Scientist: The target is a DUF952-domain-containing protein from Dacrymycetaceae: MAVPDEPLPVYLFKILSPSEFPSGIPSASSLSSIPTVPSTALDKSEGFIHMSRARQLALPLSRFFADVDEIVLVRVVWDKIKDKVRWDRIASGDEYPHLLRELRGEDCDDVKVVRREGKAWPEVIESQKGWVWS

The starting nanobody is: QVQLQESGGGLVQAGGSLRLSCAASGNTSSINDMGWYRQAPGKEREFVAGIVGGDTNYADSVKGRFTISRDNAKNTVYLQMNSLKPEDTAVYYCAANVGRSSRPYWGQGTQVTVSS

Computed backbone of the complex, before any changes:
């Protein structure tokens, strides 16, 4: 399986909306007890879980979430999923990580509700860099 | 759905220039990113240049020689290829992703042949 051109991450991220948690958004402490992290309609239609590196968060948020105020970021531990991740190059050349199985609560070490409060998403993600880049 | 049509390929002498065009049709308002790939005989398809938003990206082998640009009003992406070399000989393919999808649409390809 091809390895991306840049160093492998410590964390990957899943962008979800609050509506994808019908039973409520778990706390960090309860996250590991969730058997399956929600998949999006896009994940289901394409057959894999779309995720992002830290540096890949701002663009999809600014392009596809510009009209929403609130998202849920799930922080996924690379070492727990790496054997099932395929790195796929998109049309513009960047390489995105795709998980070829269900994402489980035990794969993740944190979850955060992020509100932009009228700011642009790139600015909001920059304000989270201590958490996103850790 | 999206359809992509490349044009502008042909035969050119080394050191020459060509400009490729890729016109998108169909559900073009949903196109997120576009790029150019190429495939020489017996080789795997390789990335050449891409554009998303205002940002461009290039393979090392073409940096400084090739320029990608996009006309959003025409839903067309261009590849200006200067200082062409015989090793640039390939079928050039346009690619596009729609929305958040990671499965690109591909054009049929256009042949570029660079003779010495």
């Amino acid at each position: 399986m091809a390895v991306p051109d840049e160093p492998l991450p410590v964390y990957l991220f899943k962008i979800l909306s609050p509506s994808e948690f019908p039973s409520g958004i778990p706390s960090a402490s309860s996250l590991s007890s969730i058997p399956t992290v929600p998949s999006t309609a896009l994940d289901k239609s394409e057959g894999f879980i779309h995720m992002s590196r830290a540096r890949q968060l701002a663009l999809p948020l600014s392009r596809f979430f510009a009209d929403v105020d609130e998202i849920v970021l799930v922080r996924v531990v690379w070492d727990k999923i790496k054997d099932k991740v395929r790195w796929d190059r998109i049309a513009s050349g960047d390489e995105y990580p795709h998980l070829l199985r269900e994402l489980r609560g035990e794969d993740c070490d944190d979850v955060k509700v992020v509100r932009r409060e009228g700011k642009a998403w790139p600015e909001v993600i920059e304000s989270q860099k201590g958490w996103v880049w850790s | 759905q999206v359809q992509l049509q490349e044009s502008g390929g042909g035969l050119v002498q080394a050191g020459g220039s060509l400009r490729l065009s890729c016109a998108a049709s169909g559900n073009t308002s949903s196109i997120n990113d576009m790029g150019w790939y190429r495939q020489a005989p017996g080789k795997e398809r390789e990335f050449v240049a891409g554009i998303v938003g205002g940002d461009t990206n290039y393979a090392d082998s073409v940096k400084g020689r090739f320029t990608i640009s996009r006309d959003n009003a025409k839903n067309t992406v261009y590849l200006q290829m200067n200082s062409l070399k015989p090793e640039d000989t390939a079928v050039y393919y346009c690619a596009a992703n729609v929305g958040r999808s990671s499965r690109p649409y591909w054009g049929q390809g256009t042949q570029v042949t660079v003779s010495s």

How does it sit?

Colleague: All structures and binding changes here are computed, not measured, and numbering runs sequentially along each chain. Binder D33, Y37, F47 and N97 surround the target's R89–G93 stretch. CDR3 reaches target E46, F48, F64 and F65, while binder N32 hydrogen-bonds to target R63.

Scientist: What do S102A and P104M do in CDR3?

Colleague: The variant ranks higher and becomes the parent. A102 gives up serine's hydrogen bond to target H98 but keeps its backbone bond to E46. M104 lies against target I90 and A91, where proline only grazed A91. That added nonpolar contact may help, though the substitutions aren't separated.

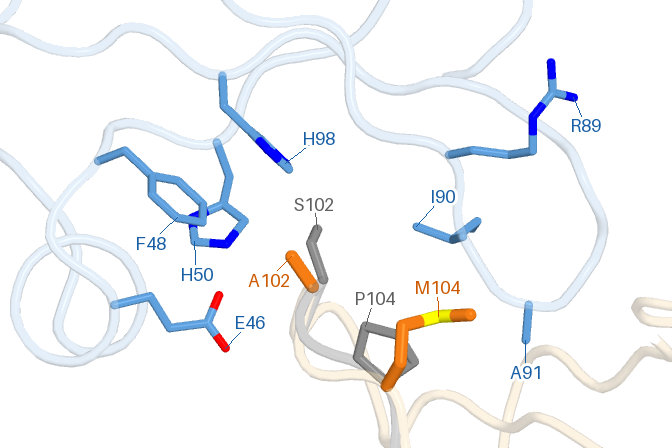
S102A and P104M near target E46, H98, I90 and A91, with old side chains gray, new ones orange and target residues blue. Throughout, dashed lines are the polar contacts of just the one model drawn; the discussion ignores those that don't recur across predictions.

Scientist: And G50P in CDR2 with G99D in CDR3?

Colleague: Predicted affinity decreases sharply. Neither replacement makes much contact, and binder D33 trades its hydrogen bond to target S92 for a salt bridge with R63. Replacing flexible glycines may shift the loops.

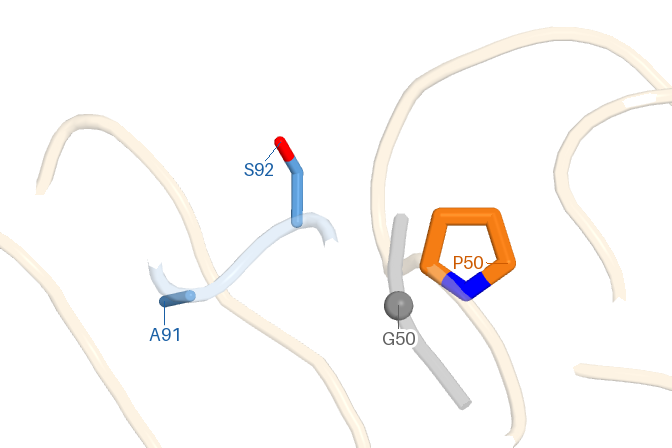
G50P beside target A91 and S92.

Scientist: What about G35F in CDR1 with G99S?

Colleague: It scores far below the parent, with no reliable placement on the target. The glycines lay close to target A91 and F64, respectively, perhaps leaving little room for side chains.

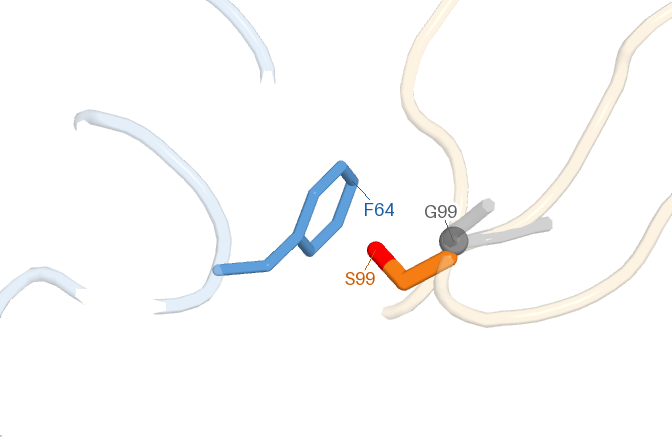
G99S near target F64, overlaid on the parent's pose.

Scientist: How does I51T in CDR2 fare with S101R?

Colleague: Predicted affinity increases, and both carry forward. Position 51 stays marginal to target S92. Serine 101 hydrogen-bonded to target E46; arginine instead lies along L42 and E46 and bonds to S45. Its length and positive charge plausibly suit this partly greasy, partly acidic helix.

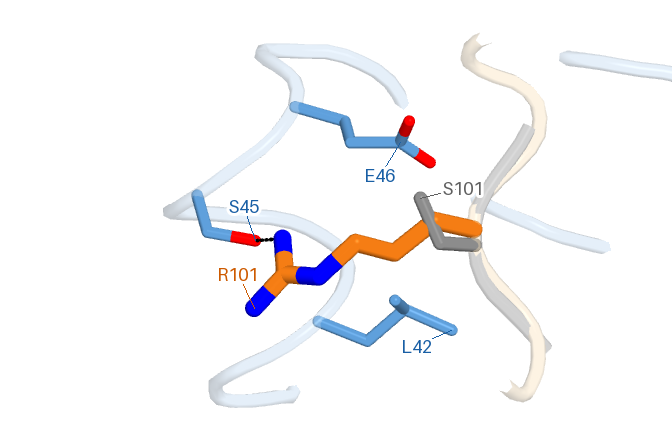
S101R with target L42, S45 and E46.

Scientist: Suppose CDR3 takes R101S, A102Y, R103L and M104P.

Colleague: That ranks much lower. Y102 reaches target H50, Y96 and H98, but positions 102 and 103 lose their backbone bonds to E46, and proline gives up methionine's contact with I90. The new aromatic contacts apparently cannot compensate.

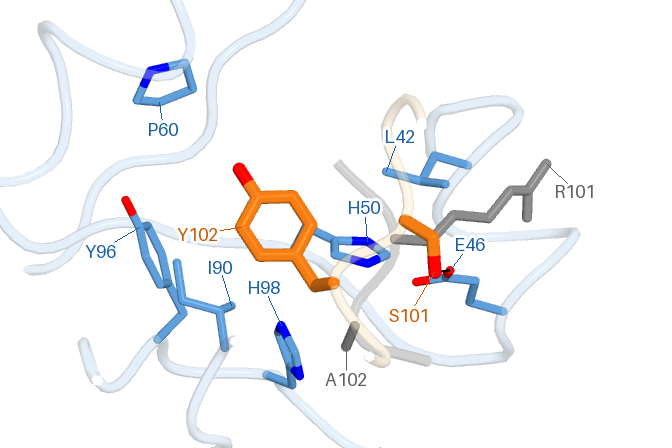
A102Y and R101S near target L42, E46, H50, Y96 and H98.

Scientist: What happens with I31L and D33A in CDR1, plus V52Q and R103K?

Colleague: This variant scores above the parent and replaces it. L31 gains a backbone bond to target R63 as binder N32 loses its bond there. A33 still touches target A91 and S92, while Q52 takes over hydrogen bonding to S92 and retains valine's contact with L59. K103 keeps the backbone bond to E46. Removing a partly buried charge at 33 may help.

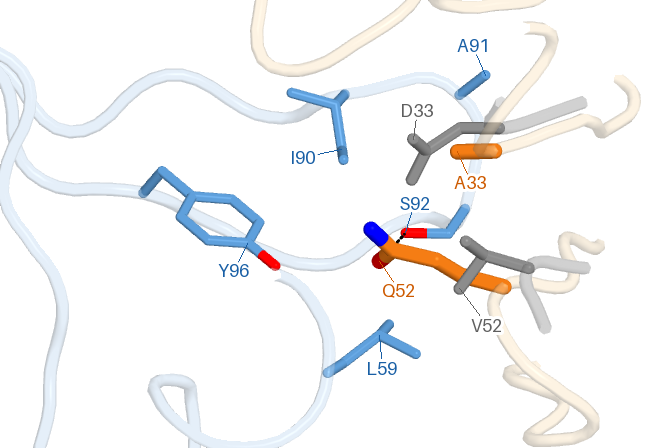
D33A and V52Q with target L59, A91 and S92.

Scientist: And G53V in CDR2 with G99I?

Colleague: It ranks far lower. Both new side chains meet target L59, and I99 also meets F64, but binder N32 loses F64 and R100 loses L42. Binder D55 also approaches the like-charged target D94. The added bulk seems to displace existing contacts.

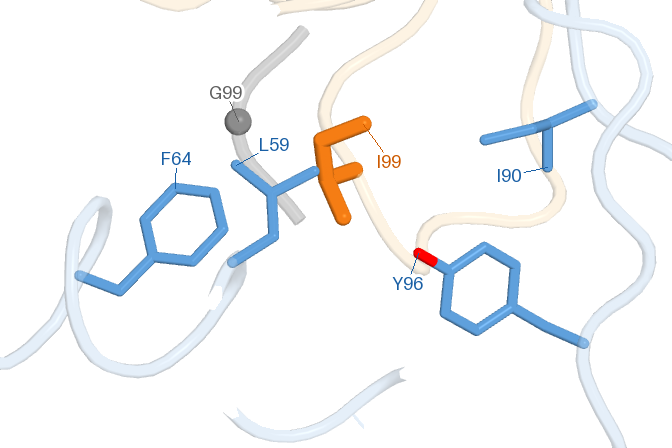
G99I near target L59 and F64, with the old binder overlaid on the new pose.

Scientist: What of G99Y with A102N?

Colleague: There is a large decrease in predicted affinity. Y99 rests against target F64 and N102 adds D88 and H98, yet binder K103 loses its backbone bond to E46. The contacts alone hardly explain so large a drop.

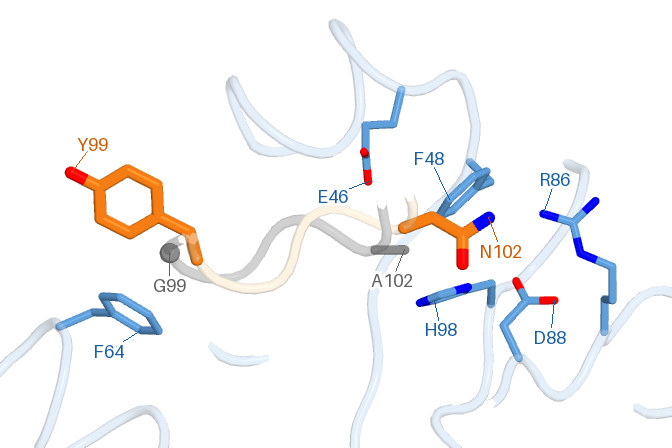
A102N and G99Y with target E46, F64, D88 and H98.

Scientist: How about L31P, T51S, N97G and R101H?

Colleague: Together they score well below the parent. P31 loses the bond to target R63, G97 loses contact with I90 and the bond to A91's backbone, and H101 retains L42 but not E46. S51 stays peripheral. Several anchors disappear at once.

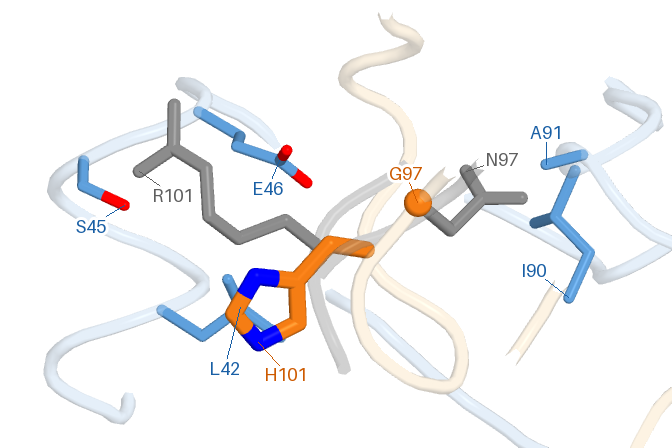
R101H and N97G near target L42, E46, I90 and A91.

Scientist: And S30Y, N97Y, G99M and R101L?

Colleague: Predicted affinity decreases steeply. Y97 keeps target I90 but drops the bond to A91, and L101 only brushes L42. M99 reaches target P60, while Y30 adds little. Hydrophobic bulk seems a poor substitute for the polar contacts.

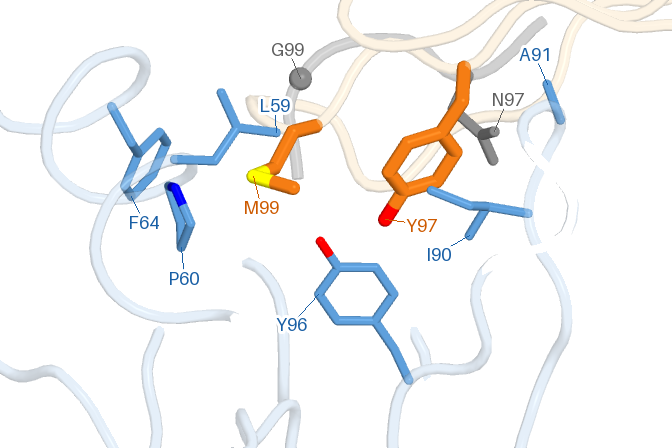
G99M and N97Y near target P60, I90 and A91.

Scientist: What do L31W, A33Y, M34F and R101F give?

Colleague: A far lower rank, and no dependable pose. Alanine 33 sat directly against target A91 and S92, so tyrosine may crowd them, though any of these aromatics could contribute.

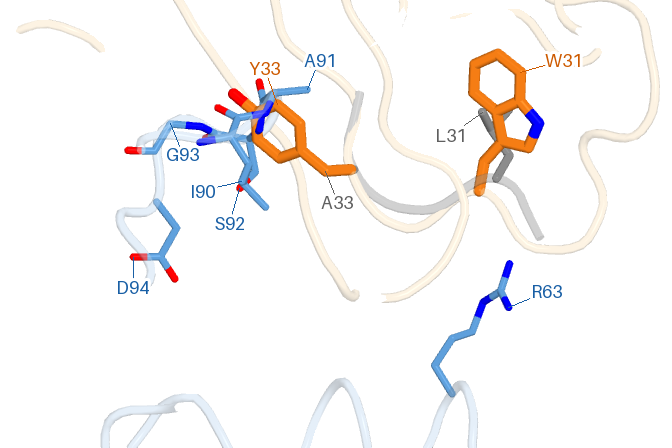
A33Y and L31W near target R63, A91 and S92, overlaid on the parent's pose.

Scientist: Consider N32D, A33P, G35S and G99A.

Colleague: They score far below the parent, leaving the binding position uncertain. Aspartate would put charge beside target F64, where N32 rested, and the other substitutions could constrain the backbone.

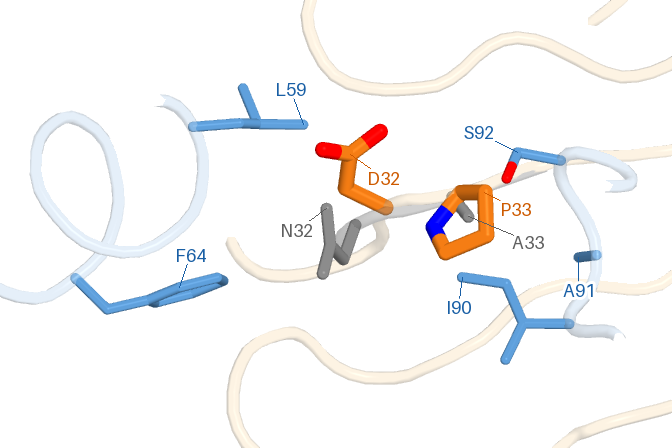
A33P and N32D near target F64, A91 and S92, overlaid on the parent's pose.

Scientist: And S30D, G50W, G99S and A102S?

Colleague: This variant ranks much lower, without a trustworthy pose. Serine 102 was compatible with the starting interface, so I suspect the others, particularly tryptophan replacing the glycine beside target A91 and S92.

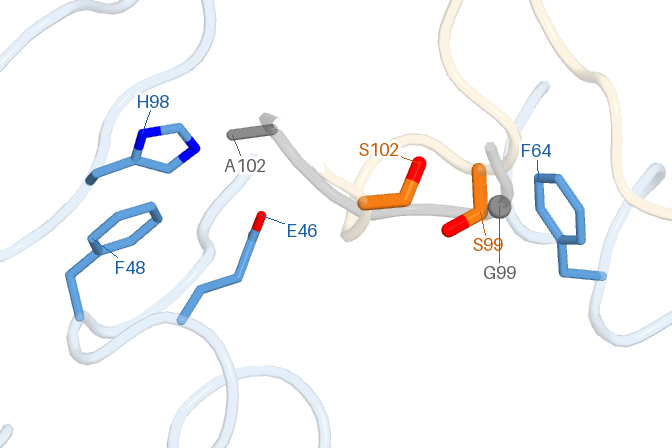
A102S and G99S near target E46, F48 and F64, overlaid on the parent's pose.

Scientist: What about G35Y with R100H?

Colleague: Predicted affinity decreases greatly, and no convincing complex emerges. Arginine 100 spanned target L42, F64 and F65, which the shorter histidine may not manage. Tyrosine could also crowd target A91.

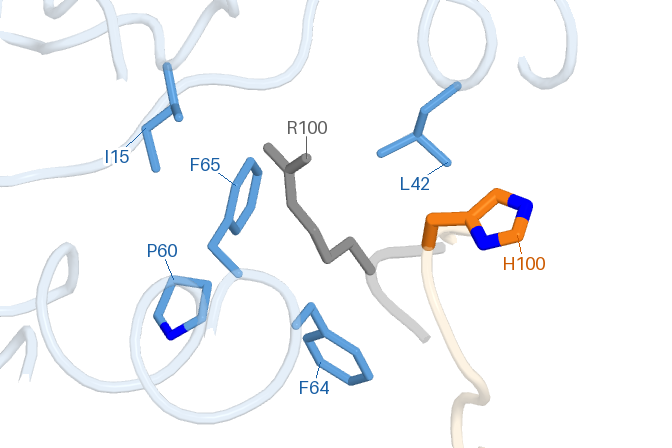
R100H near target L42, F64 and F65, overlaid on the parent's pose.

Scientist: How do G50I and T51A compare?

Colleague: They rank far below the parent, with the placement unresolved. Both original residues only skimmed the target around S92. Branched isoleucine may not fit there, although alanine's part is unknown.

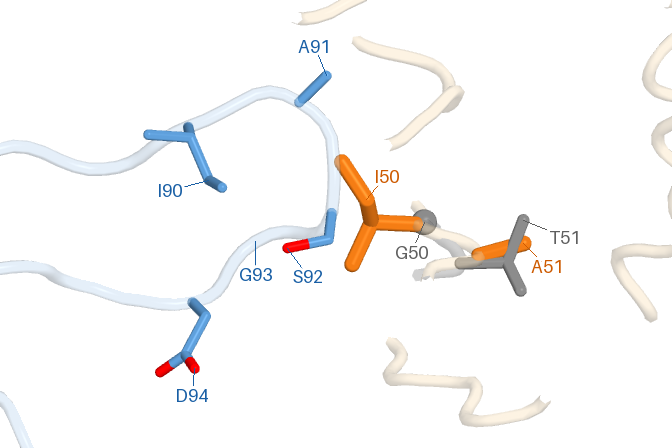
G50I and T51A near target A91 and S92, overlaid on the parent's pose.

Scientist: And S30L with G53S?

Colleague: The score is about level, so the parent stays. L30 and S53 turn glancing contacts with target F64 and L59 into closer ones, while binder Y37 loses A91. These positions appear to tolerate some change.

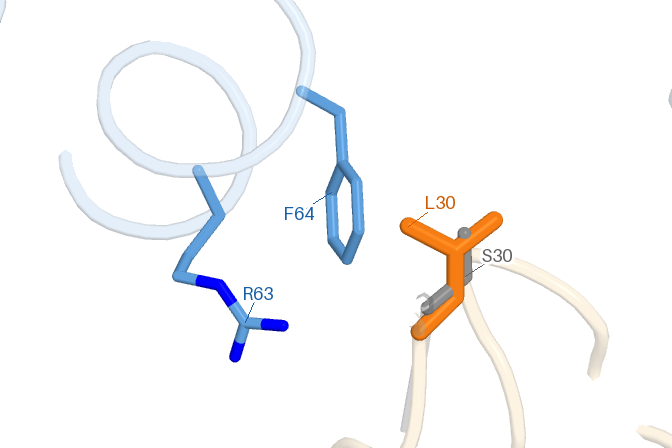
S30L beside target R63 and F64.

Scientist: Which design comes out best?

Colleague: The one carrying I31L, D33A, I51T, V52Q, S101R, S102A, R103K and P104M. It ranks far above the start, with a confidently predicted interface: QVQLQESGGGLVQAGGSLRLSCAASGNTSSLNAMGWYRQAPGKEREFVAGTQGGDTNYADSVKGRFTISRDNAKNTVYLQMNSLKPEDTAVYYCAANVGRRAKMYWGQGTQVTVSS

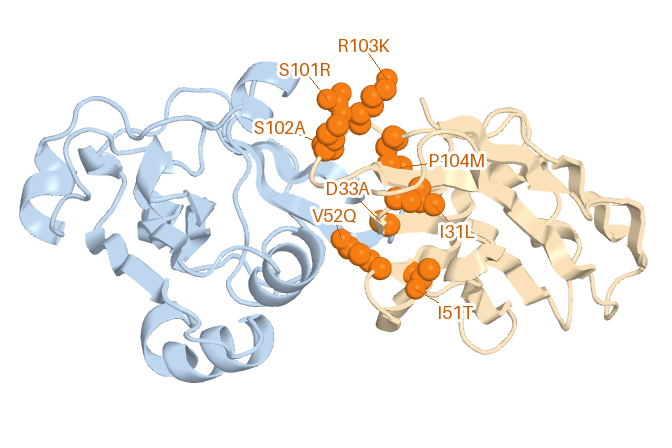
The final complex, with the target pale blue, the binder pale orange and side chains that differ from the start as orange spheres.

Scientist: So what does this target want?

Colleague: Around target R89–G93, the predictions favor binder aromatics at 37 and 47, small alanines at 33 and 95, methionine at 104, and hydrogen-bonding side chains at 52, 57 and 97. They favor long arginines at 100, across target L42, F64 and F65, and at 101, along L42 and E46. Binder N32 rests against target F64, and backbone bonds run from 31 to target R63 and from 102 and 103 to E46.

Avoid trading those bonds for bulk, and keep binder glycines 35, 50 and 99. Every variant replacing one ranks far lower, though always alongside other substitutions, so their individual importance remains an inference.